# Shaping a minibinder for a GNAT acetyltransferase

The binder covers a patch of strands, loops and short helices on a GNAT-family acetyltransferase from Marinobacterium, where arginines flank nonpolar side chains. All structures and outcomes here are computed, and none has been measured.

Target sequence: MAQGKGDIRVRPAHFADADRIADIFFDSVHGIDPDIYSRAEQLAWAPAPVDYDYWRRAIPLHETFVACIDRRVVGFIGLEPEGYIDWLYTQNYHQGQGVASALYGHLENLARERGLALLSVSASDVARPFFERRGFRVLSANQVERQGVSLRNWQMQKPLTA

Starting binder, 72 residues: MRFEGLSEDEEIGLLIRILKFDANYLEWLYNDYQENPGDPEYPEDFAKNSKEIAKAFRELAEKLEKLLEKRR

Backbone model:
């Protein structure tokens, strides 16, 4: 009868998840404190309107997993075969409230099972502390230009030493 | 990402990725259906058959991988 808040379940993404994933991406970026990333930077990162066609095409080309609470998708993570993490987004990106941890944990377990030597990511200023707490180290700063706006991210890696 | 202008080998590679993507979800769906019988959110007939469809998709992906190897 009484159960804690809904359990987080991780599963492979499906084509039907693409539009919800697109919304999570857009809302997550546009929910960042504008003192960290200005509105111009947020729009350059996640342009309006939501690009549903991009996500419909992108999801099957990456190994994507979603996190669900009460069957509603609340976050996603993507992995390239070589160990690069393409994306990690949750509806509440700053909370560290178990959604991002469940997604990352699933992905790390999979990477270790496959014998990957290394995970890597290009993390925003917002995402960097999450990855540092999980054993990633910063290798360098990087600037990416999108729509004429320069966005900083951090090249980070974590050895898996399987 | 645009699919136009892809070489034939790139198109085959894309199809392999899509088949594996669908197979992963269908395998999960079958297992979740087995663990949650009678859930009204599941399309029963589809979920019951999803394991067989996933197997077919993986077998096709393997055949396409072998085709790419022969084309080298």
């Amino acid at each position: 009868m009484a159960q804690g808040k809904g359990d987080i379940r991780v599963r492979p993404a499906h084509f039907a998840d693409a539009d919800r994933i697109a919304d999570i991406f857009f809302d997550s970026v546009h929910g960042i404190d504008p003192d960290i990333y200005s509105r111009a930077e947020q729009l350059a990162w996640a342009p309006a309107p939501v690009d549903y066609d991009y996500w419909r095409r992108a999801i099957p080309l990456h190994e994507t997993f979603v996190a669900c609470i009460d069957r509603r998708v609340v976050g996603f993570i993507g992995l390239e075969p070589e160990g690069y993490i393409d994306w990690l987004y949750t509806q509440n990106y700053h909370q560290g409230q178990g959604v991002a941890s469940a997604l990352y944990g699933h992905l790390e377990n999979l990477a270790r099972e496959r014998g990957l030597a290394l995970l890597s990511v290009s993390a925003s200023d917002v995402a960097r502390p999450f990855f540092e707490r999980r054993g990633f180290r910063v290798l360098s700063a990087n600037q990416v230009e999108r729509q004429g706006v320069s966005l900083r991210n951090w090249q980070m890696q974590k050895p898996l030493t399987a | 990402m645009r699919f136009e202008g892809l070489s034939e080998d790139e198109e085959i590679g894309l199809l392999i990725r899509i088949l594996k993507f669908d197979a992963n979800y269908l395998e999960w769906l079958y297992n979740d259906y087995q663990e949650n019988p009678g859930d009204p959110e599941y399309p029963e007939d589809f979920a019951k058959n999803s394991k067989e469809i996933a197997k077919a998709f993986r077998e096709l992906a393997e055949k396409l991988e072998k085709l790419l190897e022969k084309r080298r």

Mutations always belong to the binder. Each round is compared with the reference, the best design so far.

## The binder's end near target R9 and R71

Problem, round 1: Loop residue D39 forms a salt bridge with target R71. What does the uncharged amide of D39N do?

Solution: It is expected to enhance affinity, and joins the reference. N39 only grazes target R9, while binder M1, F3 and E4 gain contacts with target F15, R56 and R57, respectively. Other packing is lost, so the contacts leave the benefit unexplained.

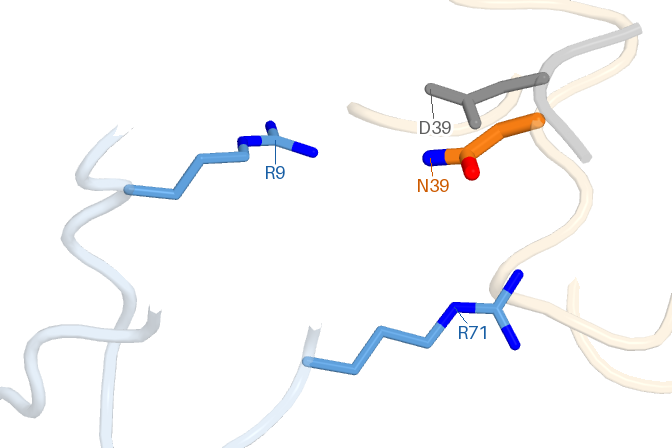
D39N near target R9 and R71, with the old side chain gray, the new one orange and target residues blue. These views use one predicted model apiece and draw its polar contacts as dashes; the description keeps to bonds found in a majority of the models.

Problem, round 2: Loop residue F3 packs against target R56 and R57. In helix 1, W28 rests on target R11 and P12, and D32 pairs with target R9. How does F3W+W28H+D32E fare?

Solution: Affinity is expected to fall sharply, and no reliable pose emerges. Histidine offers less packing surface than tryptophan, but this round cannot separate the mutations.

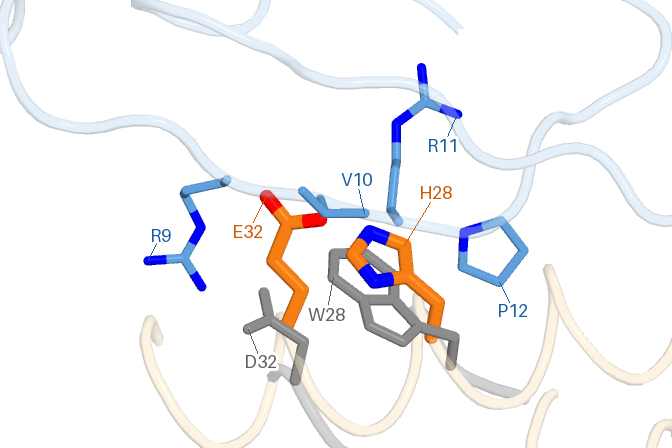
W28H and D32E beside target R9, V10, R11 and P12.

Problem, round 3: Can W28E replace the ring on target R11 and P12 with a negative charge?

Solution: This is expected to reduce affinity greatly, leaving the pose uncertain. A possible salt bridge apparently cannot replace a broad ring lying against arginine and proline.

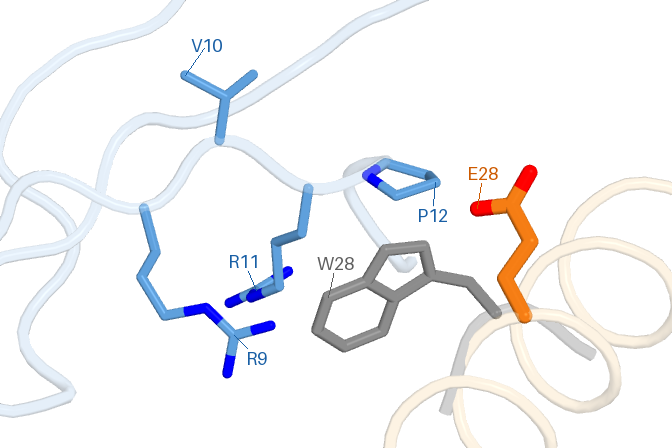
W28E beside target R9, V10, R11 and P12.

Problem, round 4: Y33, in helix 1, has no stable target contact. Does the larger ring of Y33W matter?

Solution: Expected affinity hardly moves, and the reference stays. W33 also finds no lasting partner, so its extra surface probably goes unused.

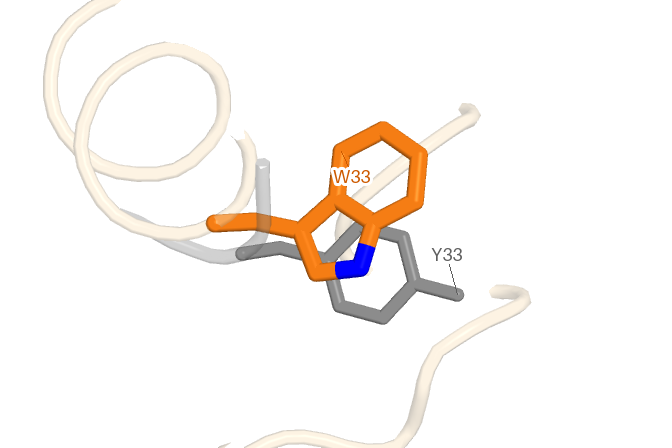
Y33W, with no target residue close enough to draw.

Problem, round 5: The backbone of loop residue P40 hydrogen-bonds to target R71. What about P40Y?

Solution: No real change in affinity is expected, and proline stays. Y40 brushes target R9, while binder N39 gains a backbone bond to R71, perhaps compensating.

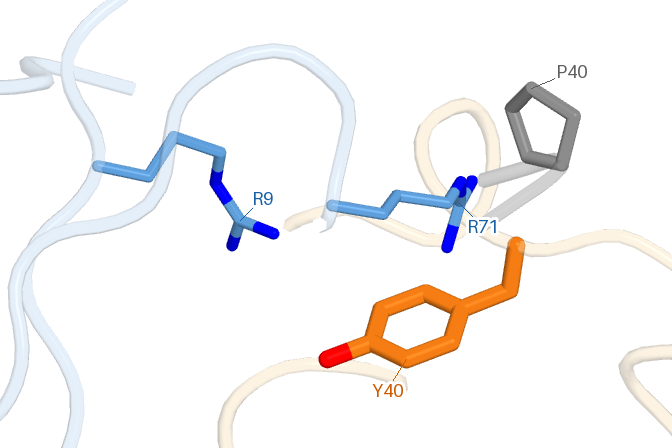
P40Y near target R9 and R71.

## The face of helix 1

Problem, round 6: I18 packs on target F15 and P60, D32 pairs with target R9, and loop residue E41 packs and backbone-bonds to target R71. What follows from I18Q+D32P+E41G?

Solution: A large reduction in affinity is expected, with no dependable pose. Polarity at a nonpolar contact, proline within a helix and a looser loop could each contribute.

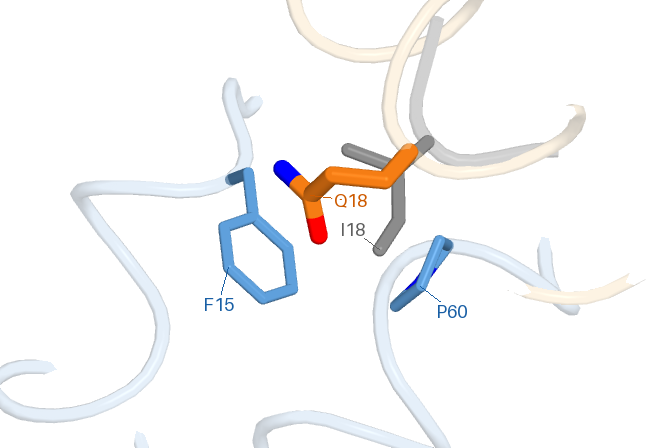
I18Q beside target F15 and P60.

Problem, round 7: Y25 lies against target R11 and H14. How does Y25W compare?

Solution: The swap is expected to reduce affinity markedly. W25 keeps H14 but loses R11, and the binder's N-terminal contacts rearrange. The bulkier ring probably fits this spot poorly.

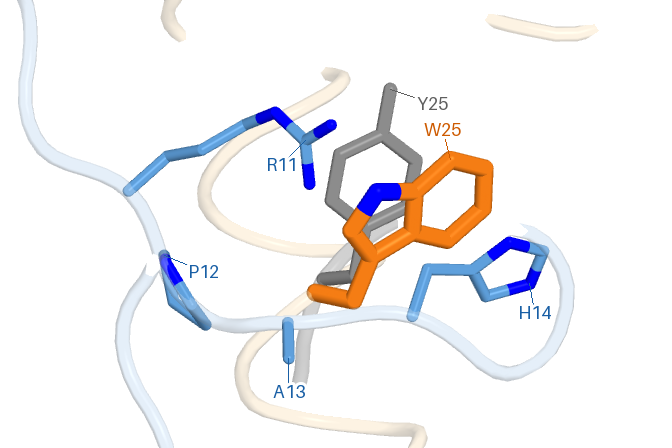
Y25W with target R11, P12, A13 and H14.

Problem, round 8: D32 forms a salt bridge with target R9. What happens with the longer acid of D32E alone?

Solution: Affinity is expected to stay about level, so the reference stands. The bridge disappears, while binder E41 packs on R9. This bridge seems dispensable, which points toward the other mutations in round 2.

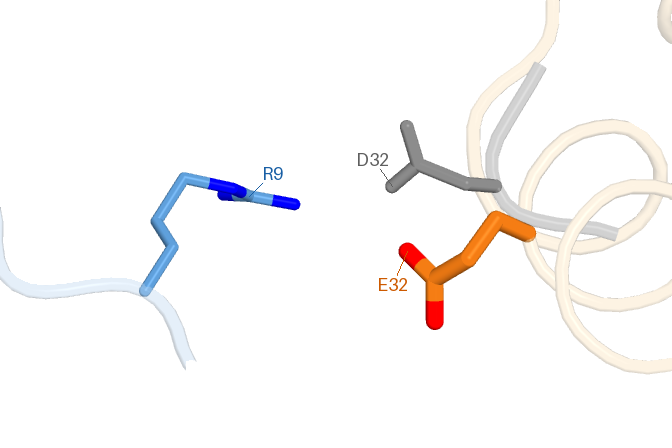
D32E beside target R9.

Problem, round 9: F21 nestles among target A13, H14, F15, I59, P60 and T64. What does F21W do there?

Solution: It is expected to reduce affinity severely, and the binder has no trustworthy placement. The pocket is probably too tight for tryptophan.

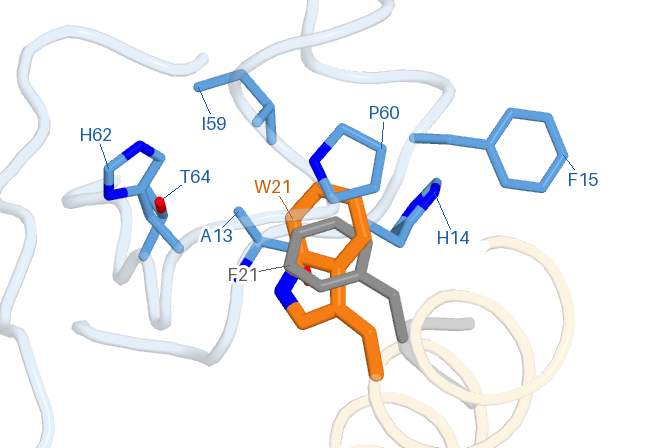
F21W among target A13, H14, F15, I59, P60, H62 and T64.

Problem, round 10: In that same pocket, F21Y adds just a hydroxyl. What results?

Solution: Here too, a steep drop in affinity is expected. The pose shifts, putting Y21 against target L61, H62 and E63. The pocket may lack room or a bonding partner for the hydroxyl.

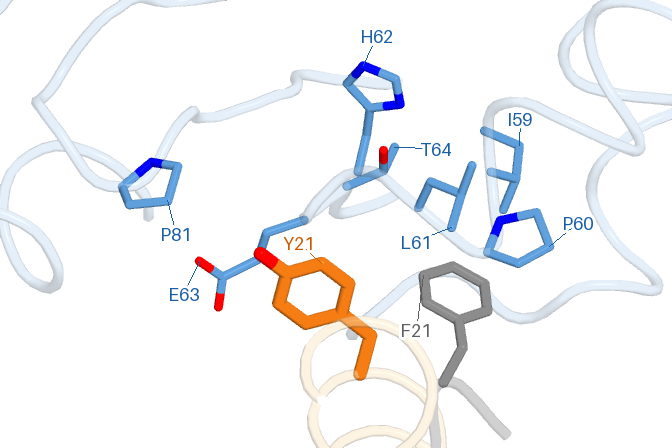
F21Y with target I59, P60, L61, H62, E63, T64 and P81.

## The N-terminal loop and the helices

Problem, round 11: Loop residue E4 bonds through its backbone to target R57, F21 occupies the pocket, and K51 in helix 2 has no steady contact. What does E4K+F21M+K51P bring?

Solution: The combination is expected to enhance affinity and becomes the reference. K4 keeps the backbone bond, M21 keeps the pocket contacts except T64, and P51 stays off the target. Binder L14 gains target P60. Flexible methionine may suit the pocket, but no mutation can be credited individually.

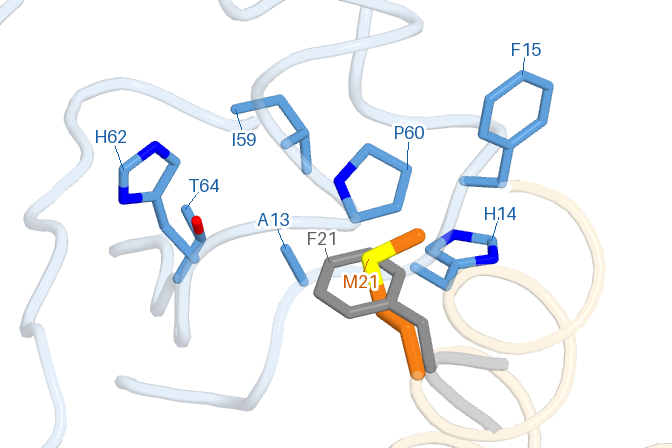
F21M among target A13, H14, F15, I59, P60, H62 and T64.

Problem, round 12: K4 backbone-bonds to target R57, loop residue L6 packs on it, and L14 in helix 1 touches both R57 and target P60. How does K4A+L6M+L14E do?

Solution: Reduced affinity is expected. A4 loses its bond, M6 still packs, and E14 scarcely reaches R57. Lost leucine packing is one plausible cause.

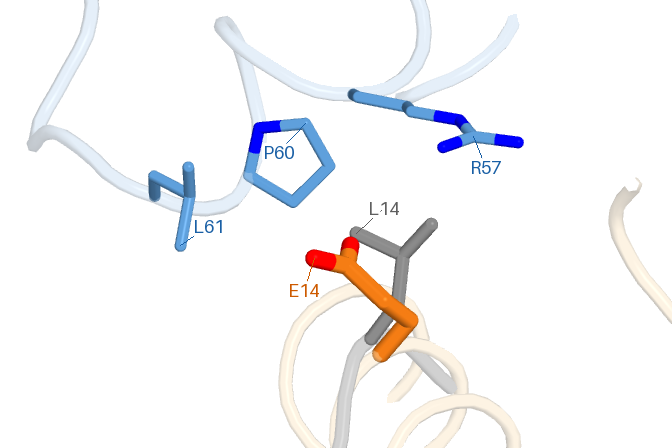
L14E near target R57, P60 and L61.

Problem, round 13: R17, in helix 1, packs on target P60 and L61 and hydrogen-bonds to the L61 backbone. What changes with R17Q?

Solution: Affinity is expected to be essentially unchanged, and arginine stays. Q17 keeps the packing without the bond, suggesting that packing matters more here.

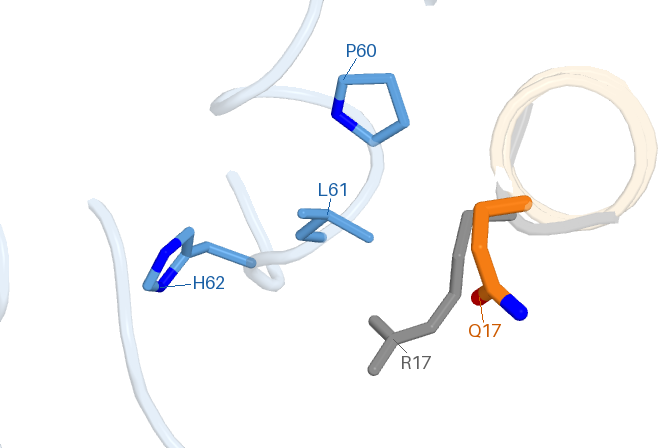
R17Q beside target P60, L61 and H62.

Problem, round 14: D22, in helix 1, touches target H14 and hydrogen-bonds to the backbone of target F15. How does nonpolar D22L fare?

Solution: It is expected to reduce affinity drastically, with no settled pose. Leucine cannot accept a hydrogen bond, so it probably leaves that backbone without a partner.

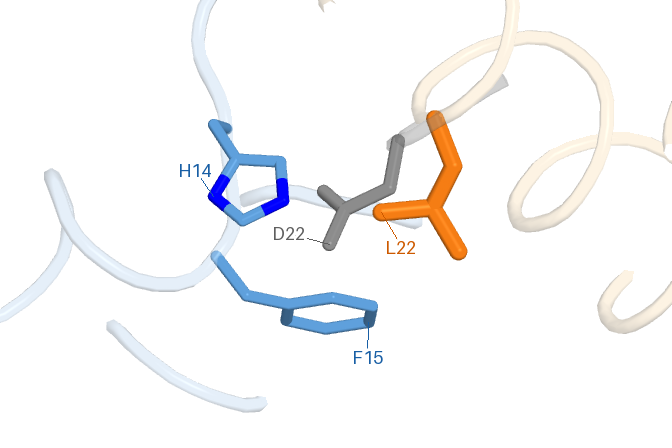
D22L beside target H14 and F15.

Problem, round 15: L6 touches target R57, L14 touches target R57 and P60, and D32 pairs with target R9. What comes of L6F+L14R+D32G?

Solution: Much lower affinity is expected. F6 still packs on R57, but R14 loses P60 and brings positive charge close to R57. G32 loses its bridge, although binder E41 and Y42 engage R9. Charge repulsion and a less stable helix may both contribute.

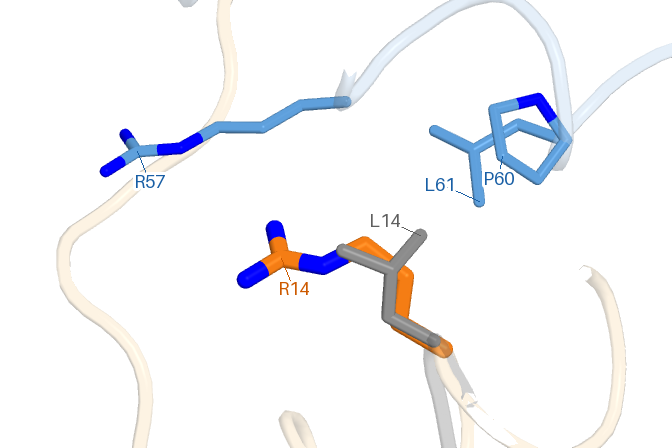
L14R near target R57, P60 and L61.

## The loop between the helices

Problem, round 16: Y42 touched target R71 at the start but has no steady contact in the reference. What does trimming it with Y42A do?

Solution: Enhanced affinity is expected, and the mutation is kept. A42 stays clear of the target, but binder N36 now packs on target R9, and N39 hydrogen-bonds to R9 and R71. Removing the ring may let the loop settle closer.

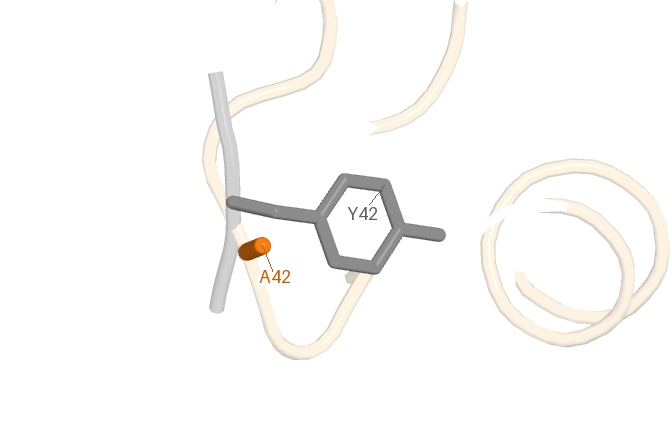
Y42A, with no target residue close enough to draw.

## What this target wants

The best design carries E4K+F21M+D39N+Y42A+K51P. It has a confidently modelled interface and is expected to bind far more strongly than the start.

Final binder: MRFKGLSEDEEIGLLIRILKMDANYLEWLYNDYQENPGNPEAPEDFAKNSPEIAKAFRELAEKLEKLLEKRR

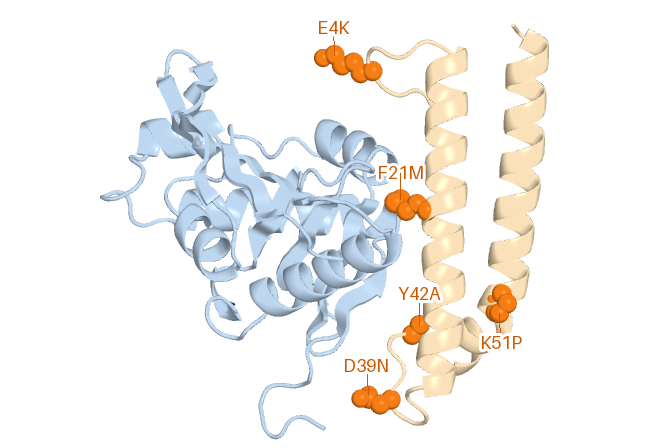
The final complex, with the target pale blue, the binder pale orange and changed side chains as orange spheres.

The predictions favor an interface carried by helix 1. Binder position 21 suits methionine or phenylalanine in the pocket between target F15 and P60. Position 22 suits an acceptor such as aspartate for the target F15 backbone. Binder Y25 and W28 supply rings along target R11, P12 and H14. Nonpolar L14 and I18 also appear useful against target P60, though they were changed only in combinations.

In the loop near target R9 and R71, the predictions favor neutral asparagine at 39 and small alanine at 42. The salt bridge at binder 32 and the hydrogen bond at 17 appear optional. They argue against tryptophan or tyrosine at 21, leucine at 22, tryptophan at 25, glutamate at 28 and, more tentatively, either charge at 14.